# Nanobody variants against a PqqD family protein

The target was a PqqD family protein from Xanthomonadaceae.

Target sequence: MTVTTQSVTLASKVVASDDVLMQAVGDEVVLLDLASERYFGLDPVGTRIWELLPEREDLAAIHLALCDEFAAEPSRIEQDLLSLVQTLSEAGLVKVA

Starting nanobody (VHH), numbered sequentially along the chain: QVQLVESGGGVVQPGRSLRLSCAASGETHIILSWGWYRQAPGKQRELVASILELIDRTNYADSVKGRFTISRDNSKNTMYLQMNSLKPEDTAVYYCARSIGTFPSGPDGYDYWGQGTQVTVSS

Predicted structure:
Amino acid sequence: MTVTTQSVTLASKVVASDDVLMQAVGDEVVLLDLASERYFGLDPVGTRIWELLPEREDLAAIHLALCDEFAAEPSRIEQDLLSLVQTLSEAGLVKVA
Amino acid sequence: QVQLVESGGGVVQPGRSLRLSCAASGETHIILSWGWYRQAPGKQRELVASILELIDRTNYADSVKGRFTISRDNSKNTMYLQMNSLKPEDTAVYYCARSIGTFPSGPDGYDYWGQGTQVTVSS
């Protein structure tokens, strides 16, 4: 059986999963998923993406905000954003609509 | 999404050294832990060394302490295993692995695996 998630795009809306706790440590965050009892760390870019999830309507709005904040090429920022959201979704840390 | 490619294996005499590399691709912005595992014929896969990045801690199997050193070069997204004073019992396929969780509990806690590289230590 093939299990492939193909739905993460800039039009996607993304929220944190229930029962995920966070603690900021400098410019990084540590996440605790109470369901799995696993800890996850996000580097500064990942942390910024996490912070923007509740503040922006969709990933396109987040992408725009990141382009204003970071000097990297917009296409690279998009690739990194979509990849991170995909990984967080597979780990159960976010829900994608 | 994360791909891992091991290199540096080979056939060497006892007492010699090898350096294994694990090149990772796929930027994640998740602080990923690293691990080296090995599997000898007829044996279970066992941890050799690991780096728990978030807490900056390294671990080694007792059988390799003082002989093997795990390290990484973040600018190349590459992990290394320096293997000194090699013994015939170090003969195995060596696998690199990465985990998105900070505290993996054994091999089941690692999310990404390479294909392995053979290390053979014999006269």
């Amino acid at each position: 059986m093939t299990v492939t998630t193909q739905s993460v795009t800039l039009a996607s809306k993304v929220v944190a999963s229930d029962d995920v706790l966070m603690q900021a440590v400098g410019d990084e965050v540590v996440l605790l998923d109470l369901a799995s009892e696993r800890y996850f760390g996000l580097d500064p870019v990942g942390t910024r993406i996490w912070e923007l999830l509740p503040e922006r309507e969709d990933l396109a709005a987040i992408h725009l905000a990141l382009c204003d904040e970071f000097a990297a090429e917009p296409s690279r920022i998009e690739q990194d954003l979509l990849s991170l959201v995909q990984t967080l979704s597979e780990a159960g840390l976010v829900k994608v609509a | 999404q994360v791909q891992l490619v091991e290199s540096g294996g080979g056939v060497v005499q006892p007492g010699r050294s090898l350096r294994l590399s694990c090149a990772a691709s796929g930027e994640t912005h998740i602080i990923l832990s690293w691990g080296w595992y090995r599997q000898a014929p007829g044996k279970q896969r066992e941890l050799v060394a690991s780096i728990l990045e978030l807490i900056d801690r390294t671990n080694y199997a007792d059988s390799v302490k003082g002989r093997f050193t795990i390290s990484r070069d973040n600018s190349k997204n590459t992990m290394y295993l320096q293997m000194n004073s090699l013994k015939p019992e170090d003969t195995a396929v060596y696998y690199c692995a990465r985990s998105i969780g900070t505290f993996p509990s054994g091999p089941d806690g690692y999310d990404y695996w390479g294909q392995g590289t053979q290390v053979t230590v014999s006269s």

Every structure and outcome here was predicted, and none was measured.

1. L54T/D111R was a large regression in predicted binding from the reference, meaning the best design so far, here the starting nanobody. L54 in CDR2 had rested against target V30 and G41, while D111 in CDR3 had no stable contact with the target. The mutant could not be placed on the target with confidence. A shorter, more polar threonine may have covered that strand surface poorly, but its effect could not be separated from the charge reversal at 111.

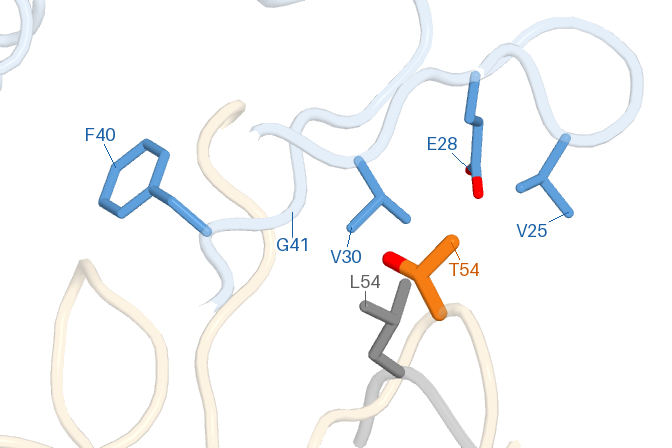
L54T near target V30 and G41, with the old side chain in gray, the new one in orange and target residues in blue. Only one of the repeated predictions is pictured each time, with dashes for its possible hydrogen bonds; some don't hold up in repeat predictions, and the text doesn't count them.

2. Next came E27N/H29R, which badly hurt predicted binding. In CDR1, H29 had made a backbone hydrogen bond with target D43, further hydrogen bonds to D43 and D80, and packing contacts that included V45. Binder E27 had sat near the like charge of target D43, so a neutral residue might have eased repulsion. No reliable pose remained, however, possibly because the long arginine could not reproduce the compact fit of histidine.

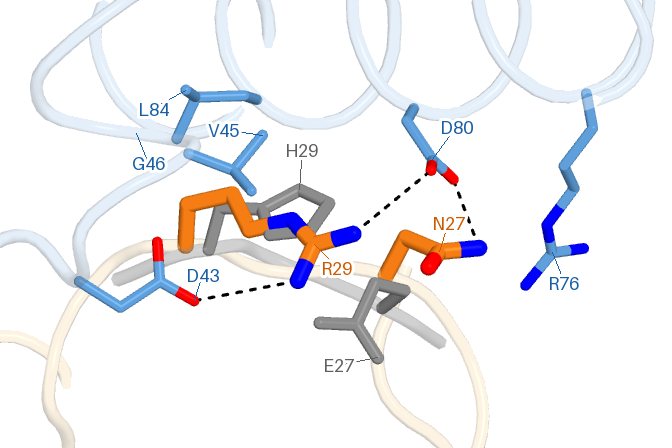
E27N/H29R with target D43, V45, R76 and D80.

3. G101L/T102E registered as a predicted affinity gain and became the reference. In CDR3, G101 had only grazed target R38, Y39 and F40, whereas L101 packed against R38 and F40. E102 kept the backbone hydrogen bond and packing that threonine had made with target Y39, and binder I31 gained contact with target E28. The added nonpolar surface at 101 was a plausible cause, although neither mutation was tested alone.

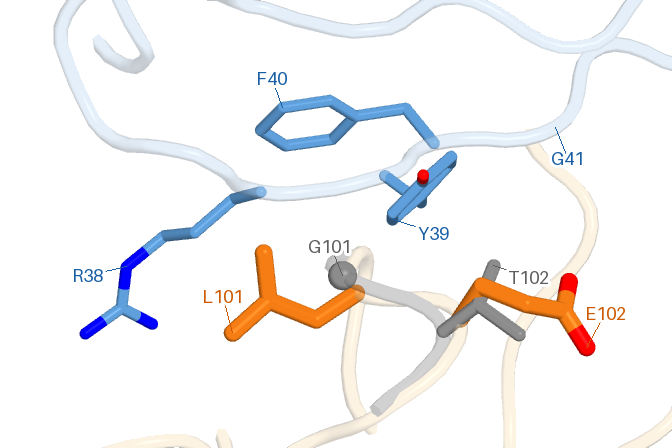
G101L/T102E beside target R38, Y39, F40 and G41.

4. In the model, H29G/I31F appeared to leave the nanobody far worse at binding. I31 in CDR1 had lain against target E28, G41, L42 and D43, with a backbone hydrogen bond to G41. The mutant had no dependable pose. Glycine removed the ring that had reached target D43 and D80, and phenylalanine may have been too bulky where the two backbones ran close together.

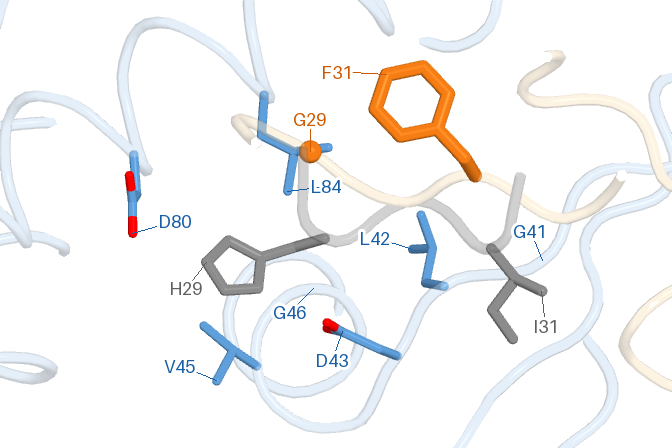
H29G/I31F laid onto the reference pose, with target G41, L42, D43 and D80.

5. According to the prediction, the T28R/E102Y variant bound far worse than the reference. T28 in CDR1 had only brushed target L84, and E102 had paired its backbone with target Y39. Both replacements were larger, and arginine brought a charge toward a nonpolar part of the target's helix. With no trustworthy pose for the mutant, the contacts did not show which change was responsible.

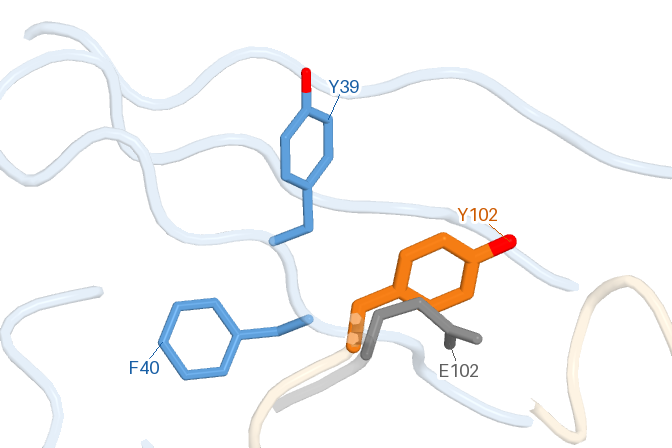
E102Y next to target Y39 and F40.

6. H29Y/Y112N was a steep regression from the reference in computed binding. Y112 in CDR3 had made only glancing contact with target T87, so H29 had more interactions to lose. Tyrosine kept a ring at 29, but its size and differently placed polar group may not have suited the space by target D43 and D80. This remained an inference, as the complex was not confidently modelled.

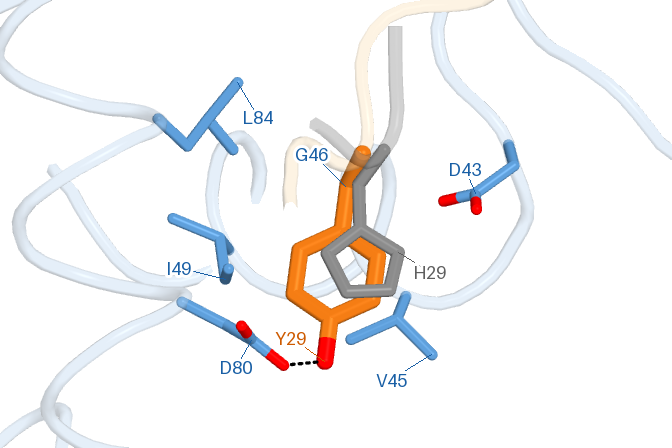
H29Y among target D43, V45, I49, D80 and L84.

7. The next pair, F103Y/Y112H, hurt predicted binding. F103 in CDR3 had packed against target Y39, which Y103 hardly reached, and H112 lost the faint contact with target T87. Both mutations made an aromatic side chain more polar, and the looser packing at either site could have accounted for the decline.

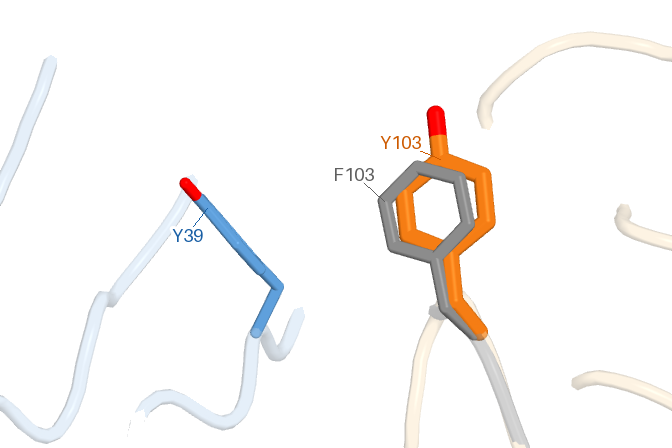
F103Y beside target Y39.

8. S105R/D108E showed a predicted gain in affinity and was carried forward as the reference. Neither CDR3 position made a lasting contact with the target before or after mutation, so the contacts did not explain the result. An effect on loop shape or overall charge was possible.

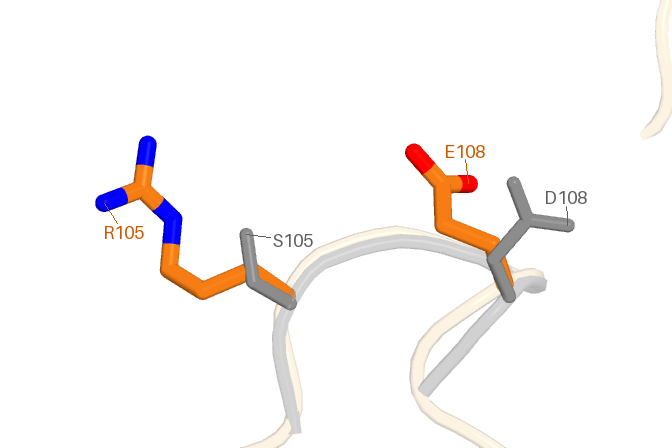
S105R/D108E, with no target residue near enough to be drawn.

9. As modelled, I30L/I100L appeared to make the nanobody a worse binder. L30 in CDR1 kept the contacts of isoleucine with target L84 and T87 and added L42. L100 in CDR3 lay against target F40 and T87, as I100 had. The contacts alone gave no reason for the loss, though moving the side-chain branch point may have altered the fit or the local backbone preference.

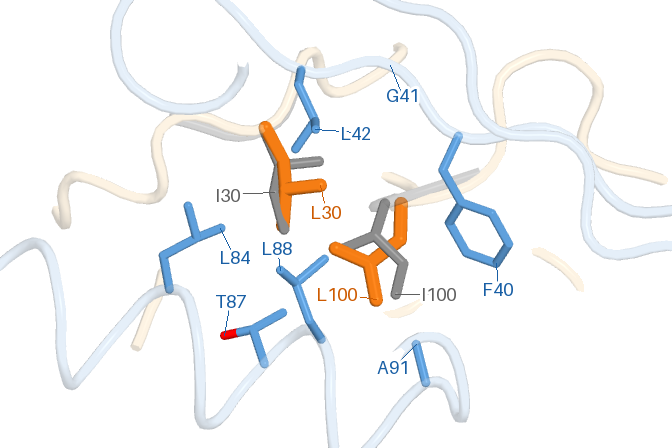
I30L/I100L with target F40, L42, L84 and T87.

10. The I31F/E102L variant was predicted to bind far worse than the reference. Both positions had made backbone hydrogen bonds to the same target strand, I31 with G41 and E102 with Y39, and the mutant gave no convincing pose. I31F had also been part of the large loss in design 4. That suggested a poor fit for a ring at 31, although each design carried a second mutation.

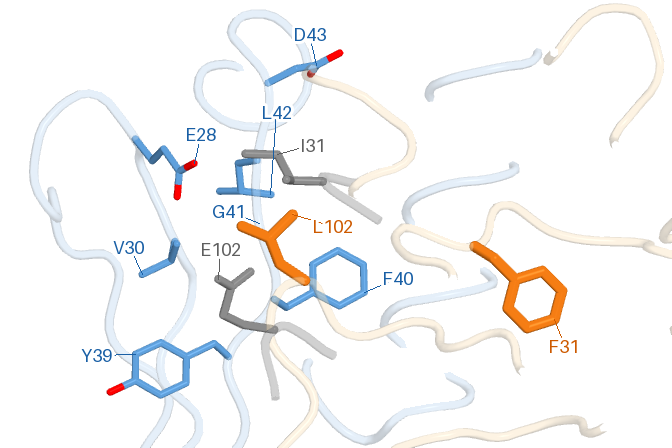
I31F/E102L with target E28, V30 and the stretch from Y39 to D43.

11. T28L/I30M/E102M/F103W was an improvement in predicted binding and became the reference. L28 packed against target S83 and T87, where threonine had merely skimmed L84. M30 kept target L84, gave up T87 and reached F40, L42 and L88, consistent with a flexible nonpolar chain settling between strand and helix. M102 and W103 preserved the earlier contacts with target Y39. The new packing therefore lay in CDR1, but no single mutation could be credited.

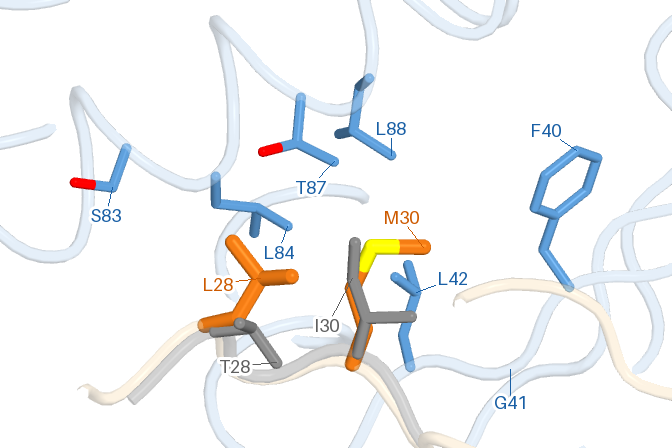
T28L/I30M against target F40, L42, S83, L84, T87 and L88.

12. Then came L28T/H29G, which severely weakened predicted binding. It removed the leucine that had covered target S83 and T87 and the histidine that had bonded to D43 and D80, and no reliable placement was found. Earlier references had docked with T28, so H29G was the likelier cause, perhaps through both lost contacts and a more flexible loop.

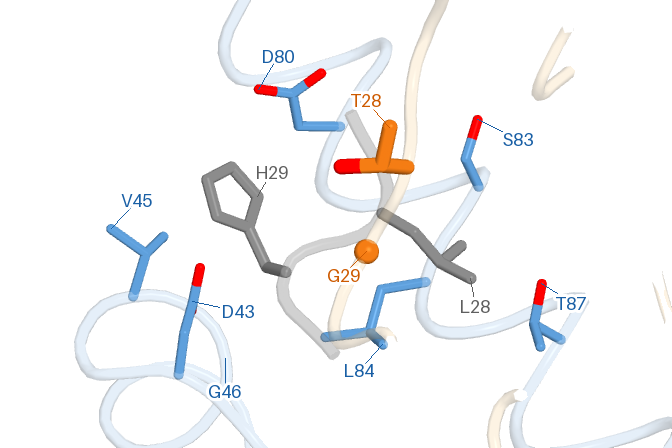
L28T/H29G superimposed on the reference pose, with target D43, D80, S83 and T87.

13. H29G/I100T registered as a large predicted affinity loss. Besides the removal of the histidine ring, a smaller polar residue replaced the isoleucine that had leaned on target F40 and T87. The pose was again uncertain. Every design containing H29G fared this way, whatever its partner mutation, which pointed to position 29 without clearing I100T.

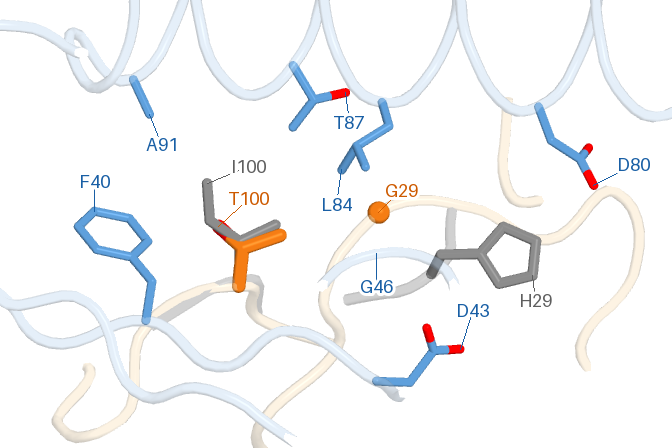
H29G/I100T overlaid on the reference pose, with target F40, D43, D80 and T87.

14. In the model, L28N/H29F appeared to leave the nanobody worse at binding. N28 made only marginal contact with target L84 and T87, in place of the leucine packing. F29 kept the backbone hydrogen bond with target D43 and nestled against V45, I49, D80 and L84, but lost the other hydrogen bonds to D43 and D80. A nonpolar ring could evidently occupy the site, and the decline may have come from the missing bonds, the change at 28, or both.

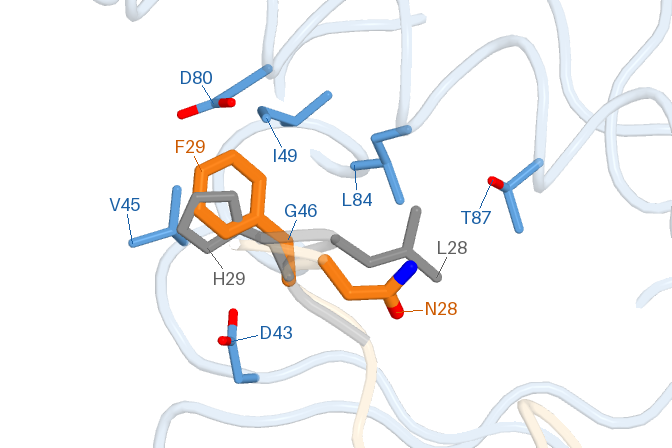
L28N/H29F with target D43, V45, I49, D80, L84 and T87.

15. By the prediction, the I31W/Y112S variant bound far worse than the reference. W31 held neither the packing of isoleucine nor its backbone hydrogen bond with target G41, and S112 lost the light touch on T87. The nanobody shifted on the target, and its M30 lost contact with target L88. Together with the I31F designs, this suggested that position 31 had too little room for an aromatic side chain.

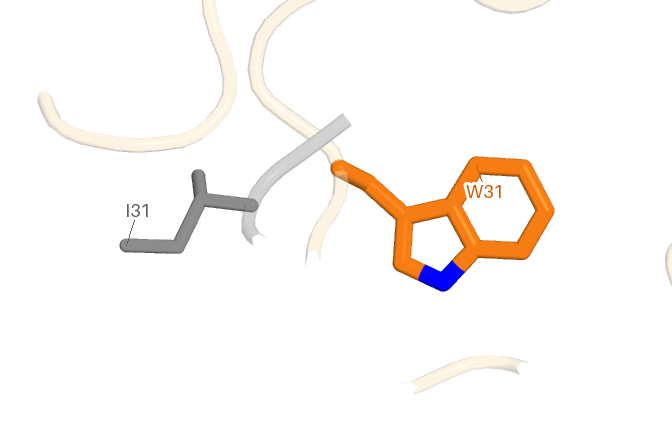
I31W with the reference binder laid onto the new pose and no target residue close enough to be drawn.

16. M102L/W103F was an improvement on the reference in computed binding and was kept. L102 retained the backbone hydrogen bond and packing with target Y39 and also reached V30, F40 and G41. F103, the starting residue, packed against target Y39 as tryptophan had. The branched leucine may have fitted the strand surface better than methionine, though the mutations were not separated. Its presence here also made I31F the likelier source of the loss in design 10.

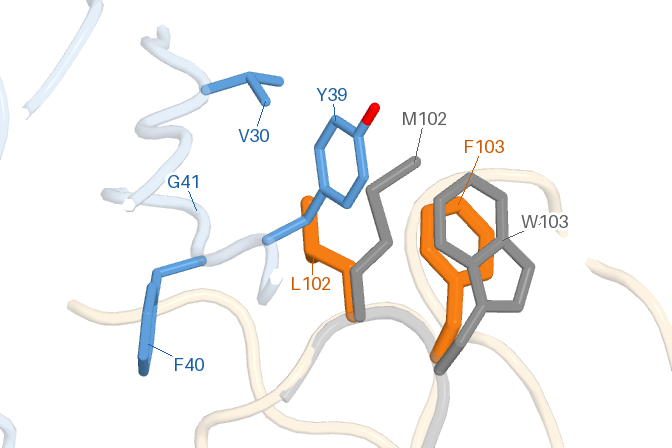
M102L/W103F against target V30, Y39, F40 and G41.

Design 16 was the best overall, with predicted binding far better than that of the start. It carried T28L/I30M/G101L/T102L/S105R/D108E, and its interface was modelled with confidence.

Final sequence: QVQLVESGGGVVQPGRSLRLSCAASGELHMILSWGWYRQAPGKQRELVASILELIDRTNYADSVKGRFTISRDNSKNTMYLQMNSLKPEDTAVYYCARSILLFPRGPEGYDYWGQGTQVTVSS

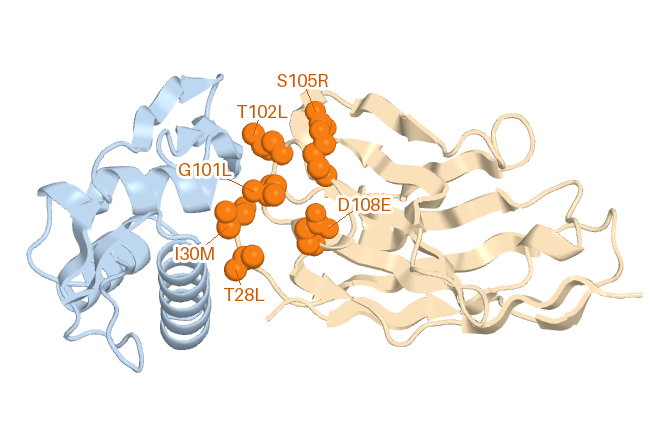
The whole final complex, with the target in pale blue, the binder in pale orange and side chains that differ from the start as orange spheres.

The predictions favored a binder that used CDR1 and CDR3 to follow the target backbone from Y39 to D43. Backbone hydrogen bonds joined binder 102 to target Y39, binder 31 to G41 and binder 29 to D43. Histidine was preferred at 29, where it combined ring packing with hydrogen bonds to the target's acidic D43 and D80. Isoleucine was preferred at 31, close against the strand.

Around those bonds, the best design placed nonpolar side chains: L28 on the target helix at S83 and T87, M30 among target F40, L42, L84 and L88, and I100, L101, L102 and F103 along the target strand from R38 to G41. The binder's R105 and E108 were favored as a pair without any steady contact.

The predictions argued against replacing H29, particularly with glycine, and against aromatic residues at 31. Designs with more polar residues at binder 28, 54, 100 or 103, or with leucine at both 30 and 100, also ranked lower. All mutations were made in combination, so these preferences for individual positions remained inferences.